At the edge of this site, one residue stood out: an acidic side chain, an aspartate, in the loop that leads into a strand, with mostly threonines and small hydrophobic residues for neighbors. It belongs to the cytidine deaminase of Haliscomenobacter, a member of the enzyme family that converts cytidine to uridine. All structures and binding outcomes described here are computational predictions; none was measured in the laboratory.

Target, cytidine deaminase: MVELKLQVEYCCYASTTELPLEYVALLDCAKKALAKSYSPYSGFKVGAAILLEDGTLVQGANQENASYPLCLCAERNALAVANIQHPQQKIKAMAVVAEKDDIFVSPCGACRQVIWENEQRNHAPILMLIQGPKGSVYSFKSIGDLLPFGFSGADLL

Starting binder, a 92-residue minibinder: GNRIIFRRGDIELIYDRRDDRLFFRRDDRRRFVEARLIDREDFPDRTTFSYFLRDGRDEYIFDLAVRGDRAVVTEIYRNGEPIGLFTPVEVQ

That aspartate is the target's D54. Beside it runs a strand containing G55, T56, L57 and Q59, and next to the strand lies a helical face bearing T16, T17, L21, E22, V24, A25 and D28, with K32 and K36 further along. In the starting design, R8 on the binder's first strand formed a salt bridge with D54 and hydrogen bonds to its backbone and to T56. The binder's loop residue D45 hydrogen-bonded to T16, while R67 on strand 6 reached the backbone of T16 and L19. L85 on strand 8 paired backbone to backbone with G55 and packed against E22, L51 and L57. This design was the first incumbent.

The first design carried V66Y/G84H, on strands 6 and 8. It scored far below the incumbent, which was kept. V66 had only grazed the target's L21, and G84 had lain lightly against G55 and T56. With the mutations, the model could not place either residue reliably. Both replaced a small residue with a much larger one, so crowding is a reasonable inference, though the two effects cannot be separated.

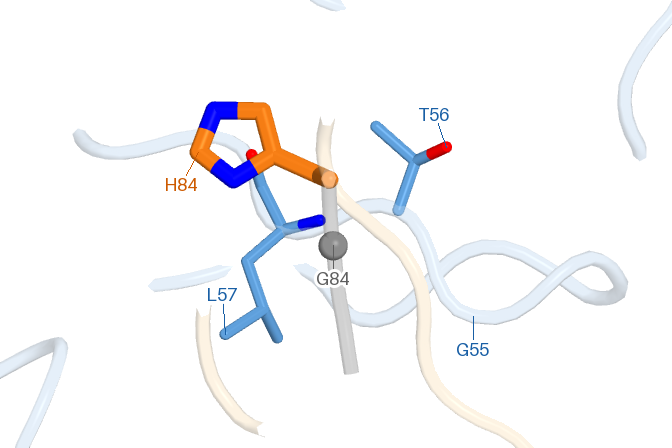
Close-up of G84H with the target's G55, T56 and L57 in blue, the old side chain in gray and the new one in orange. The close-ups each come from a single predicted structure, whose polar contacts are dashed; a bond that most other predictions lack is treated as absent in the text.

The next design combined D45H/R46S, where a loop meets strand 5. The modelled interface deteriorated severely, and the incumbent stayed in place. D45 had hydrogen-bonded to the target's T16 and packed on T16 and T17; R46 had rested on V24. Neither replacement had a dependable position. Loss of the acidic group at 45 may have contributed, but the pair does not show which mutation did the damage.

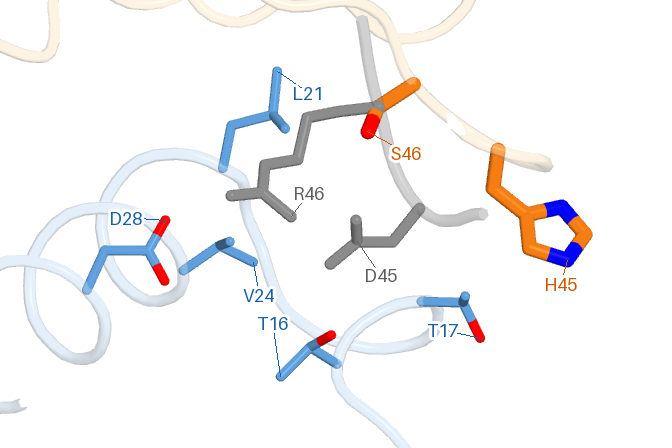
Close-up of D45H/R46S laid onto the earlier design's pose, with the target's T16, T17, L21, V24 and D28.

A65Y/E75M changed neighboring strands, 6 and 7. This design was predicted to strengthen binding greatly and became the incumbent. A65 had merely brushed the target's L21, whereas Y65 packed across L21, V24, A25 and D28 and hydrogen-bonded to D28. M75 touched L57 as lightly as E75 had. R8 lost its hydrogen bond to T56, and R67 lost its contacts with T16 and T17. The likeliest source of the gain is tyrosine's combination of a broad aromatic ring and a polar hydroxyl, although E75M was never tested apart from it.

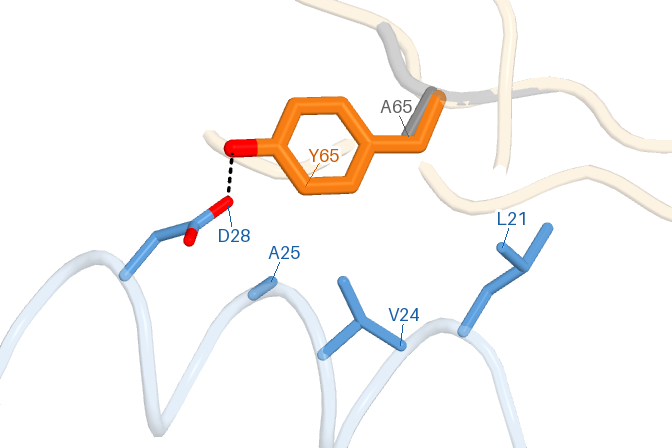
Close-up of A65Y with the target's L21, V24, A25 and D28.

R67I, on strand 6, was tried alone. Predicted affinity was far lower, and the incumbent remained. R67 had packed on the target's L21 and hydrogen-bonded to the backbone of L19; I67 packed on T17 and V24 instead. Elsewhere, R8 gained contacts with G55 and T56 but lost its salt bridge with D54, and D45 let go of T16. Isoleucine's greasy side chain seems a poor exchange for arginine's polar one here, yet the contacts do not account for so large a drop.

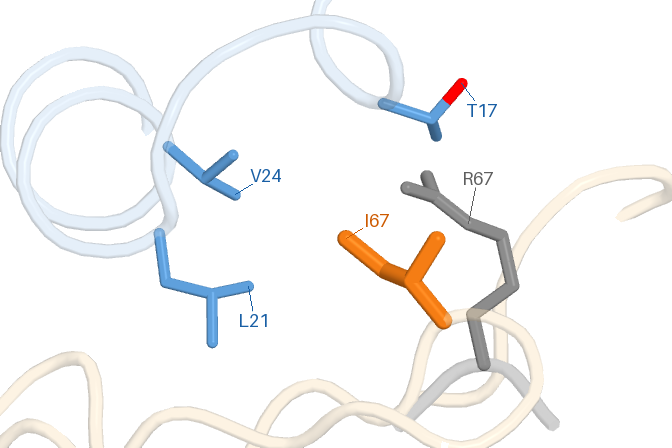
Close-up of R67I, the old binder laid onto the new pose, with the target's T17, L21 and V24.

D45F returned to the loop, this time without a partner. It was predicted to weaken binding severely, so the incumbent was retained. D45 had hydrogen-bonded to the target's T16 and packed on T16 and T17, but F45 could not be placed with confidence. Phenylalanine's side chain has neither a charge nor a hydrogen-bonding group, which probably suited this polar, threonine-lined spot badly.

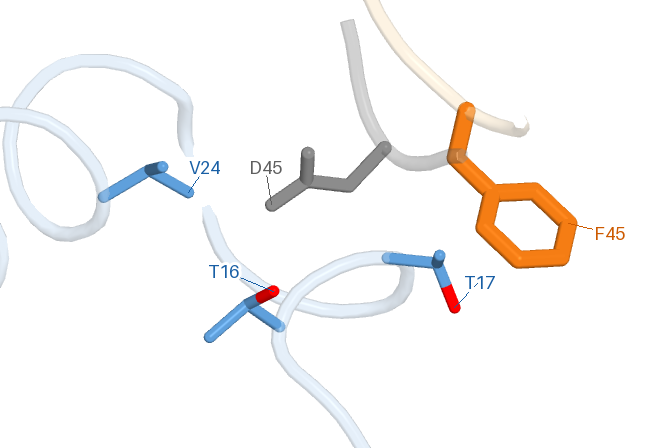
Close-up of D45F laid onto the earlier design's pose, with the target's T16, T17 and V24.

D45G/R67F altered both polar anchors at once. The design fell far short of the incumbent, which did not change. The incumbent's D45 had held the target's T16 and T17 through its side chain, and its R67 had hydrogen-bonded to the backbone of L19 and packed on L21. No reliable arrangement replaced these contacts. Glycine offers no side chain to hydrogen-bond with, and phenylalanine offers only an aromatic ring; the share owed to each is unknown.

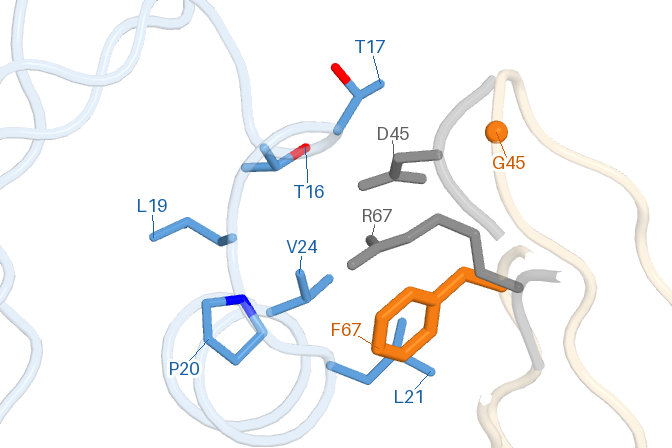
Close-up of D45G/R67F laid onto the earlier design's pose, with the target's T16, T17, L19, P20, L21 and V24.

L85P fell on strand 8, in the stretch that paired with the target. The modelled interface was much worse, leaving the incumbent as it was. L85 had packed on the target's E22 and paired backbone to backbone with G55, and the model gave P85 no trustworthy position. Proline lacks the backbone NH that strand pairing uses, which is a probable reason for the loss.

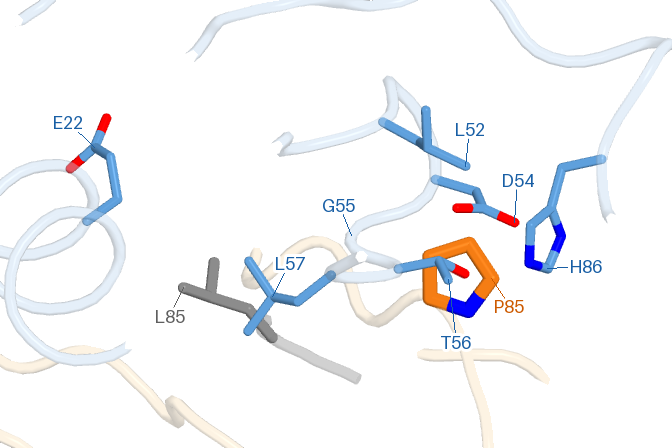
Close-up of L85P laid onto the earlier design's pose, with the target's E22, L52, D54, G55, T56, L57 and H86.

R67F was then tested by itself. It scored far below the incumbent, which carried on. The arginine's hold on the backbone of L19 and its packing against the target's L21 gave way to a side chain the model could not settle. As a large, purely hydrophobic group, phenylalanine could not replace the arginine's hydrogen bonding, and that may be part of the cause.

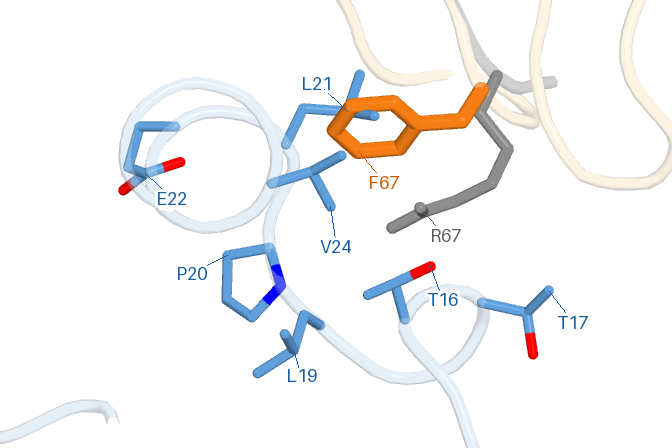
Close-up of R67F laid onto the earlier design's pose, with the target's T16, T17, L19, P20, L21, E22 and V24.

R67N/R70T shortened two arginines, on strands 6 and 7. Predicted affinity dropped steeply, and the incumbent held. N67 still packed on the target's L21 but no longer hydrogen-bonded to the backbone of L19. T70 skimmed L21 much as R70 had. The missing hydrogen bond may have mattered, but most of the fall is unexplained, and the mutations were not separated.

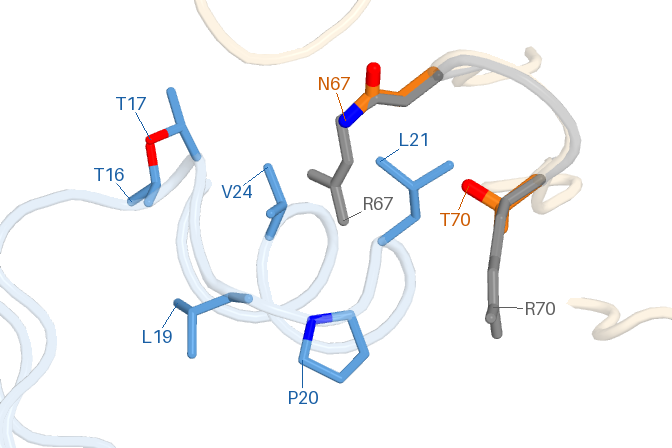
Close-up of R67N/R70T with the target's T16, T17, L19, P20, L21 and V24.

R8K/G84K placed lysines on strands 1 and 8. Binding was predicted to be far weaker, so the incumbent was not replaced. R8 had packed on the target's D54, bridged its charge and hydrogen-bonded to its backbone, while G84 had lightly touched G55. Neither lysine could be positioned confidently. Because K8 kept the positive charge, the bulk added at 84 is a plausible culprit, though not an isolated one.

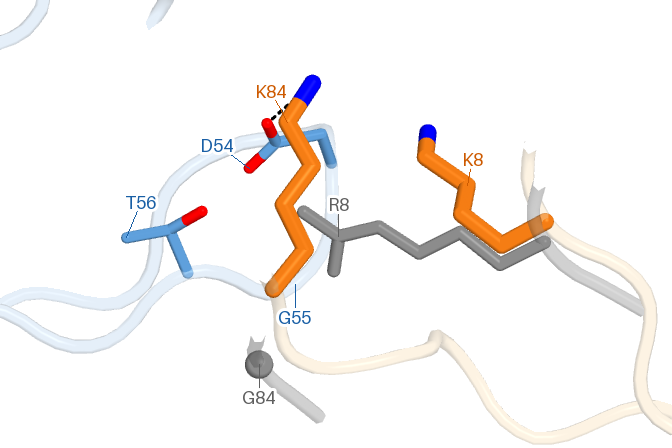
Close-up of R8K/G84K with the target's D54, G55 and T56.

R8F/L64A again changed strand 1, together with a strand 6 residue that did not touch the target. The modelled interface improved clearly, and this design became the incumbent. R8's salt bridge and hydrogen bond to the target's D54 disappeared, and F8 made no steady contact in their place. D45 also lost T16, and V72 lost L21. In return, R46 and V73 packed on L21, and M75 packed on A25. These exchanges do not explain the gain, and neither mutation can claim it.

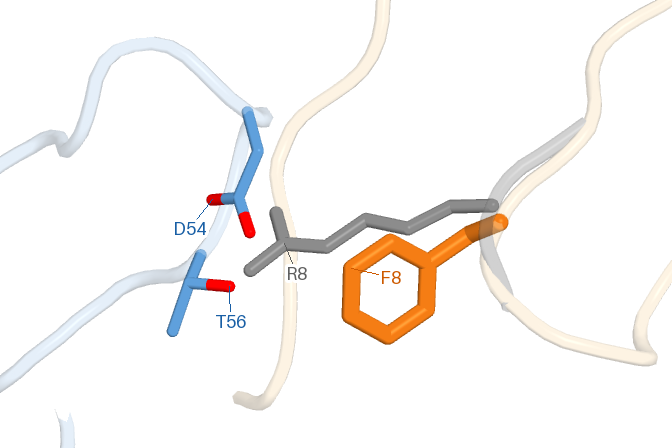
Close-up of R8F, the old binder laid onto the new pose, with the target's D54 and T56.

I38V/N79D involved strand 4 and a loop. The design scored clearly above the incumbent and took its place. Neither position touched the target steadily before or after. Elsewhere, D45 regained its hydrogen bond and packing with the target's T16, and T87 packed on E22. Any benefit was therefore probably indirect, and the contacts do not show how it arose.

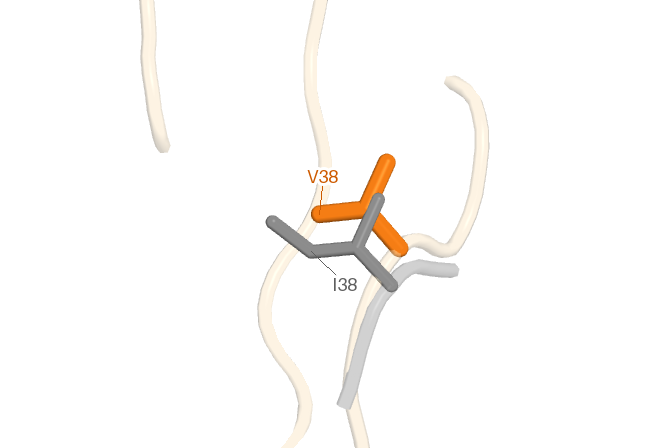
Close-up of I38V, with no target residue near enough to be drawn.

I76S put a small polar residue on strand 7. Predicted affinity was higher by a clear margin, and the design became the incumbent. Position 76 had no steady contact with the target in either version. Around it, F8 came to pack on the target's G55, and V72 on L21 and E22, while R46, Y65 and V73 withdrew from L21. The contacts record this rearrangement without revealing why the serine favored it.

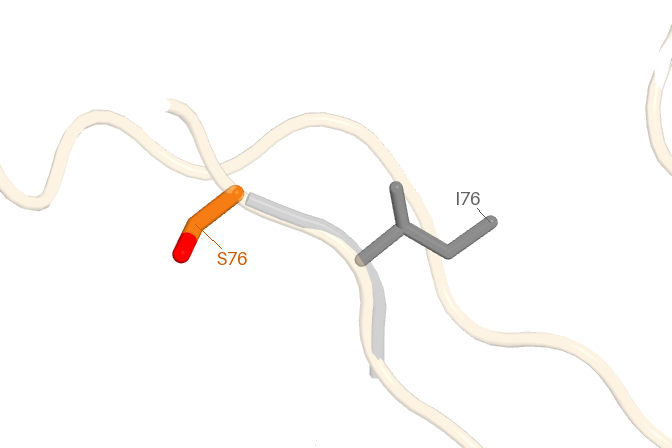
Close-up of I76S, the old binder laid onto the new pose, with no target residue near enough to be drawn.

R70K/V72I made two conservative changes on strand 7. The result was level with the incumbent, which was kept. K70 grazed the target's L21 as R70 had. I72 held V72's packing on L21 and E22 and extended it to A25, but L85 gave up its own contact with A25. The slightly larger hydrophobic side chain thus seems to have shifted contact rather than added to it.

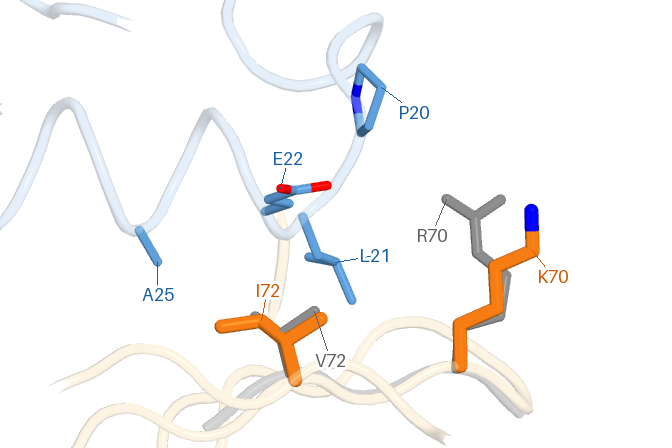
Close-up of R70K/V72I with the target's P20, L21, E22 and A25.

P44H/R70L paired a loop mutation with one on strand 7. Predicted binding was essentially unchanged, and the incumbent stood. P44 had lightly touched the target's T17; H44 brushed S15, T16 and T17 without packing firmly. L70 still only skimmed L21. With such marginal contacts at both positions, a small effect is unsurprising.

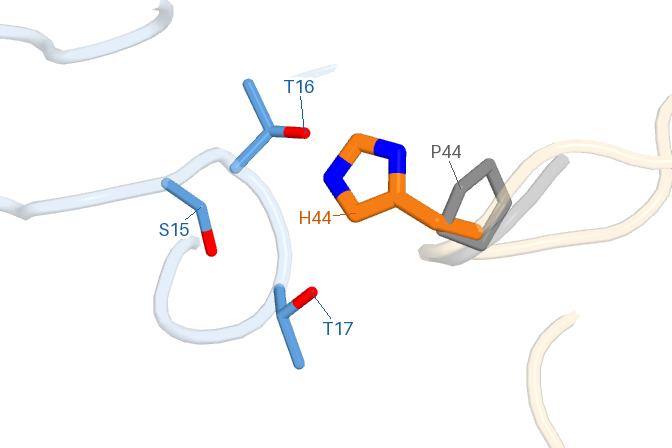
Close-up of P44H with the target's S15, T16 and T17.

R46P changed strand 5 alone. It performed on a par with the incumbent and was not carried forward. R46 had packed on the target's V24, and P46 covered both L21 and V24. D45 exchanged its side-chain hydrogen bond to T16 for one from its backbone, G80's backbone gained one to K36, and T87 lost E22. Proline could supply the hydrophobic contact this position needed, which may be why the arginine was dispensable.

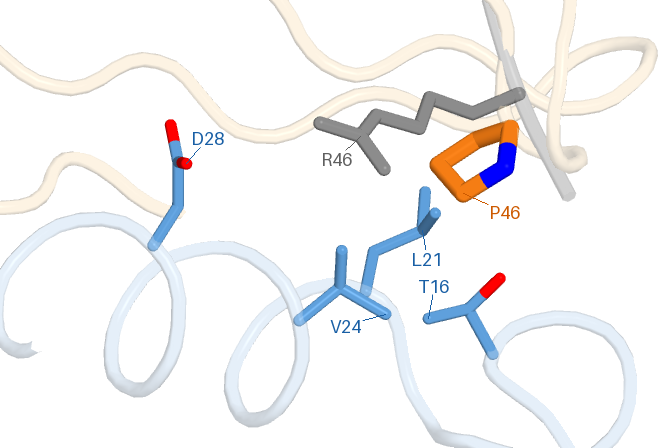
Close-up of R46P with the target's T16, L21, V24 and D28.

R67S/R70E revisited the arginines of strands 6 and 7. The modelled interface neither gained nor lost appreciably, and the incumbent was retained. R67 had hydrogen-bonded to the backbone of the target's T16 and L19 and packed on L21; S67 kept only the packing. E70 grazed L21 as before, R46 gained contact with L21, and D45 lost T16. The contacts do not show what offset the lost hydrogen bonds.

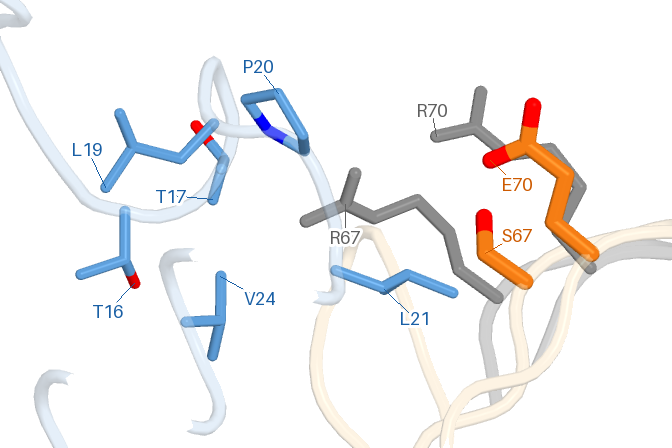
Close-up of R67S/R70E with the target's T16, T17, L19, P20, L21 and V24.

The best design overall was therefore the one completed by I76S, which also carried A65Y/E75M, R8F/L64A and I38V/N79D. Its predicted affinity was far higher than that of the starting design.

Final binder: GNRIIFRFGDIELIYDRRDDRLFFRRDDRRRFVEARLVDREDFPDRTTFSYFLRDGRDEYIFDAYVRGDRAVVTMSYRDGEPIGLFTPVEVQ

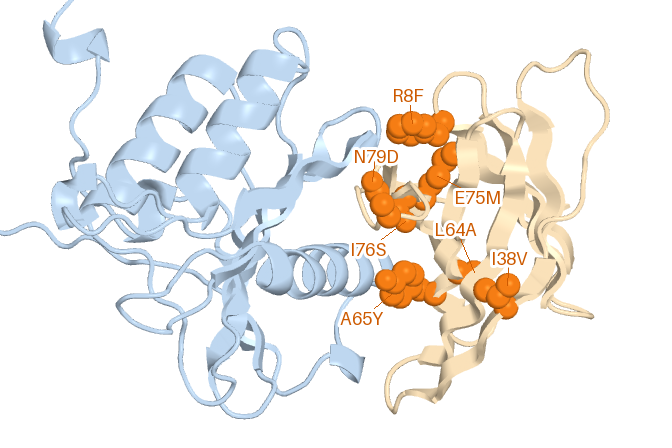
The whole final complex, with the target in pale blue, the binder in pale orange and the side chains that differ from the start as orange spheres.

In its confidently modelled interface, F8 packed on the target's D54, G55 and T56, and Y65 packed on A25 and D28 while hydrogen-bonding to D28. V72 covered L21 and E22. L85 packed on E22, A25, L51 and L57 and paired with G55, as I83 did with L57. P82 packed on C29, L57 and Q59. Further along the helix, D63 and E81 formed salt bridges with K32 and K36.

For this target, the predictions favored a binder that lays hydrophobic side chains over L21, A25 and L57, pairs a strand with G55 and L57, and places polar groups where the helix offers partners. Position 65 favored tyrosine, which can pack and hydrogen-bond at D28, with the reservation that E75M came with it. Position 45 favored aspartate near T16 and T17: phenylalanine scored far lower there alone, and histidine and glycine did so in pairs. That hydrogen bond to T16 was nevertheless absent from one improved design, so it cannot be the whole explanation.

Position 67 was best kept free of large hydrophobic groups, since isoleucine and phenylalanine each fared badly alone. Asparagine did poorly beside R70T, yet serine held level beside R70E, so arginine was not strictly required. Position 72 accepted valine or isoleucine, and 46 tolerated proline. At position 8, phenylalanine was compatible with a better design even without the salt bridge to D54, although L64A accompanied it. Position 85 called for a residue that can pair within a strand, not proline. Glycine appeared safest at 84, where histidine and lysine each appeared in a poor design, but never alone. The gains that came with changes at 38, 79 and 76, away from the target, are a reminder that contacts alone did not account for every prediction.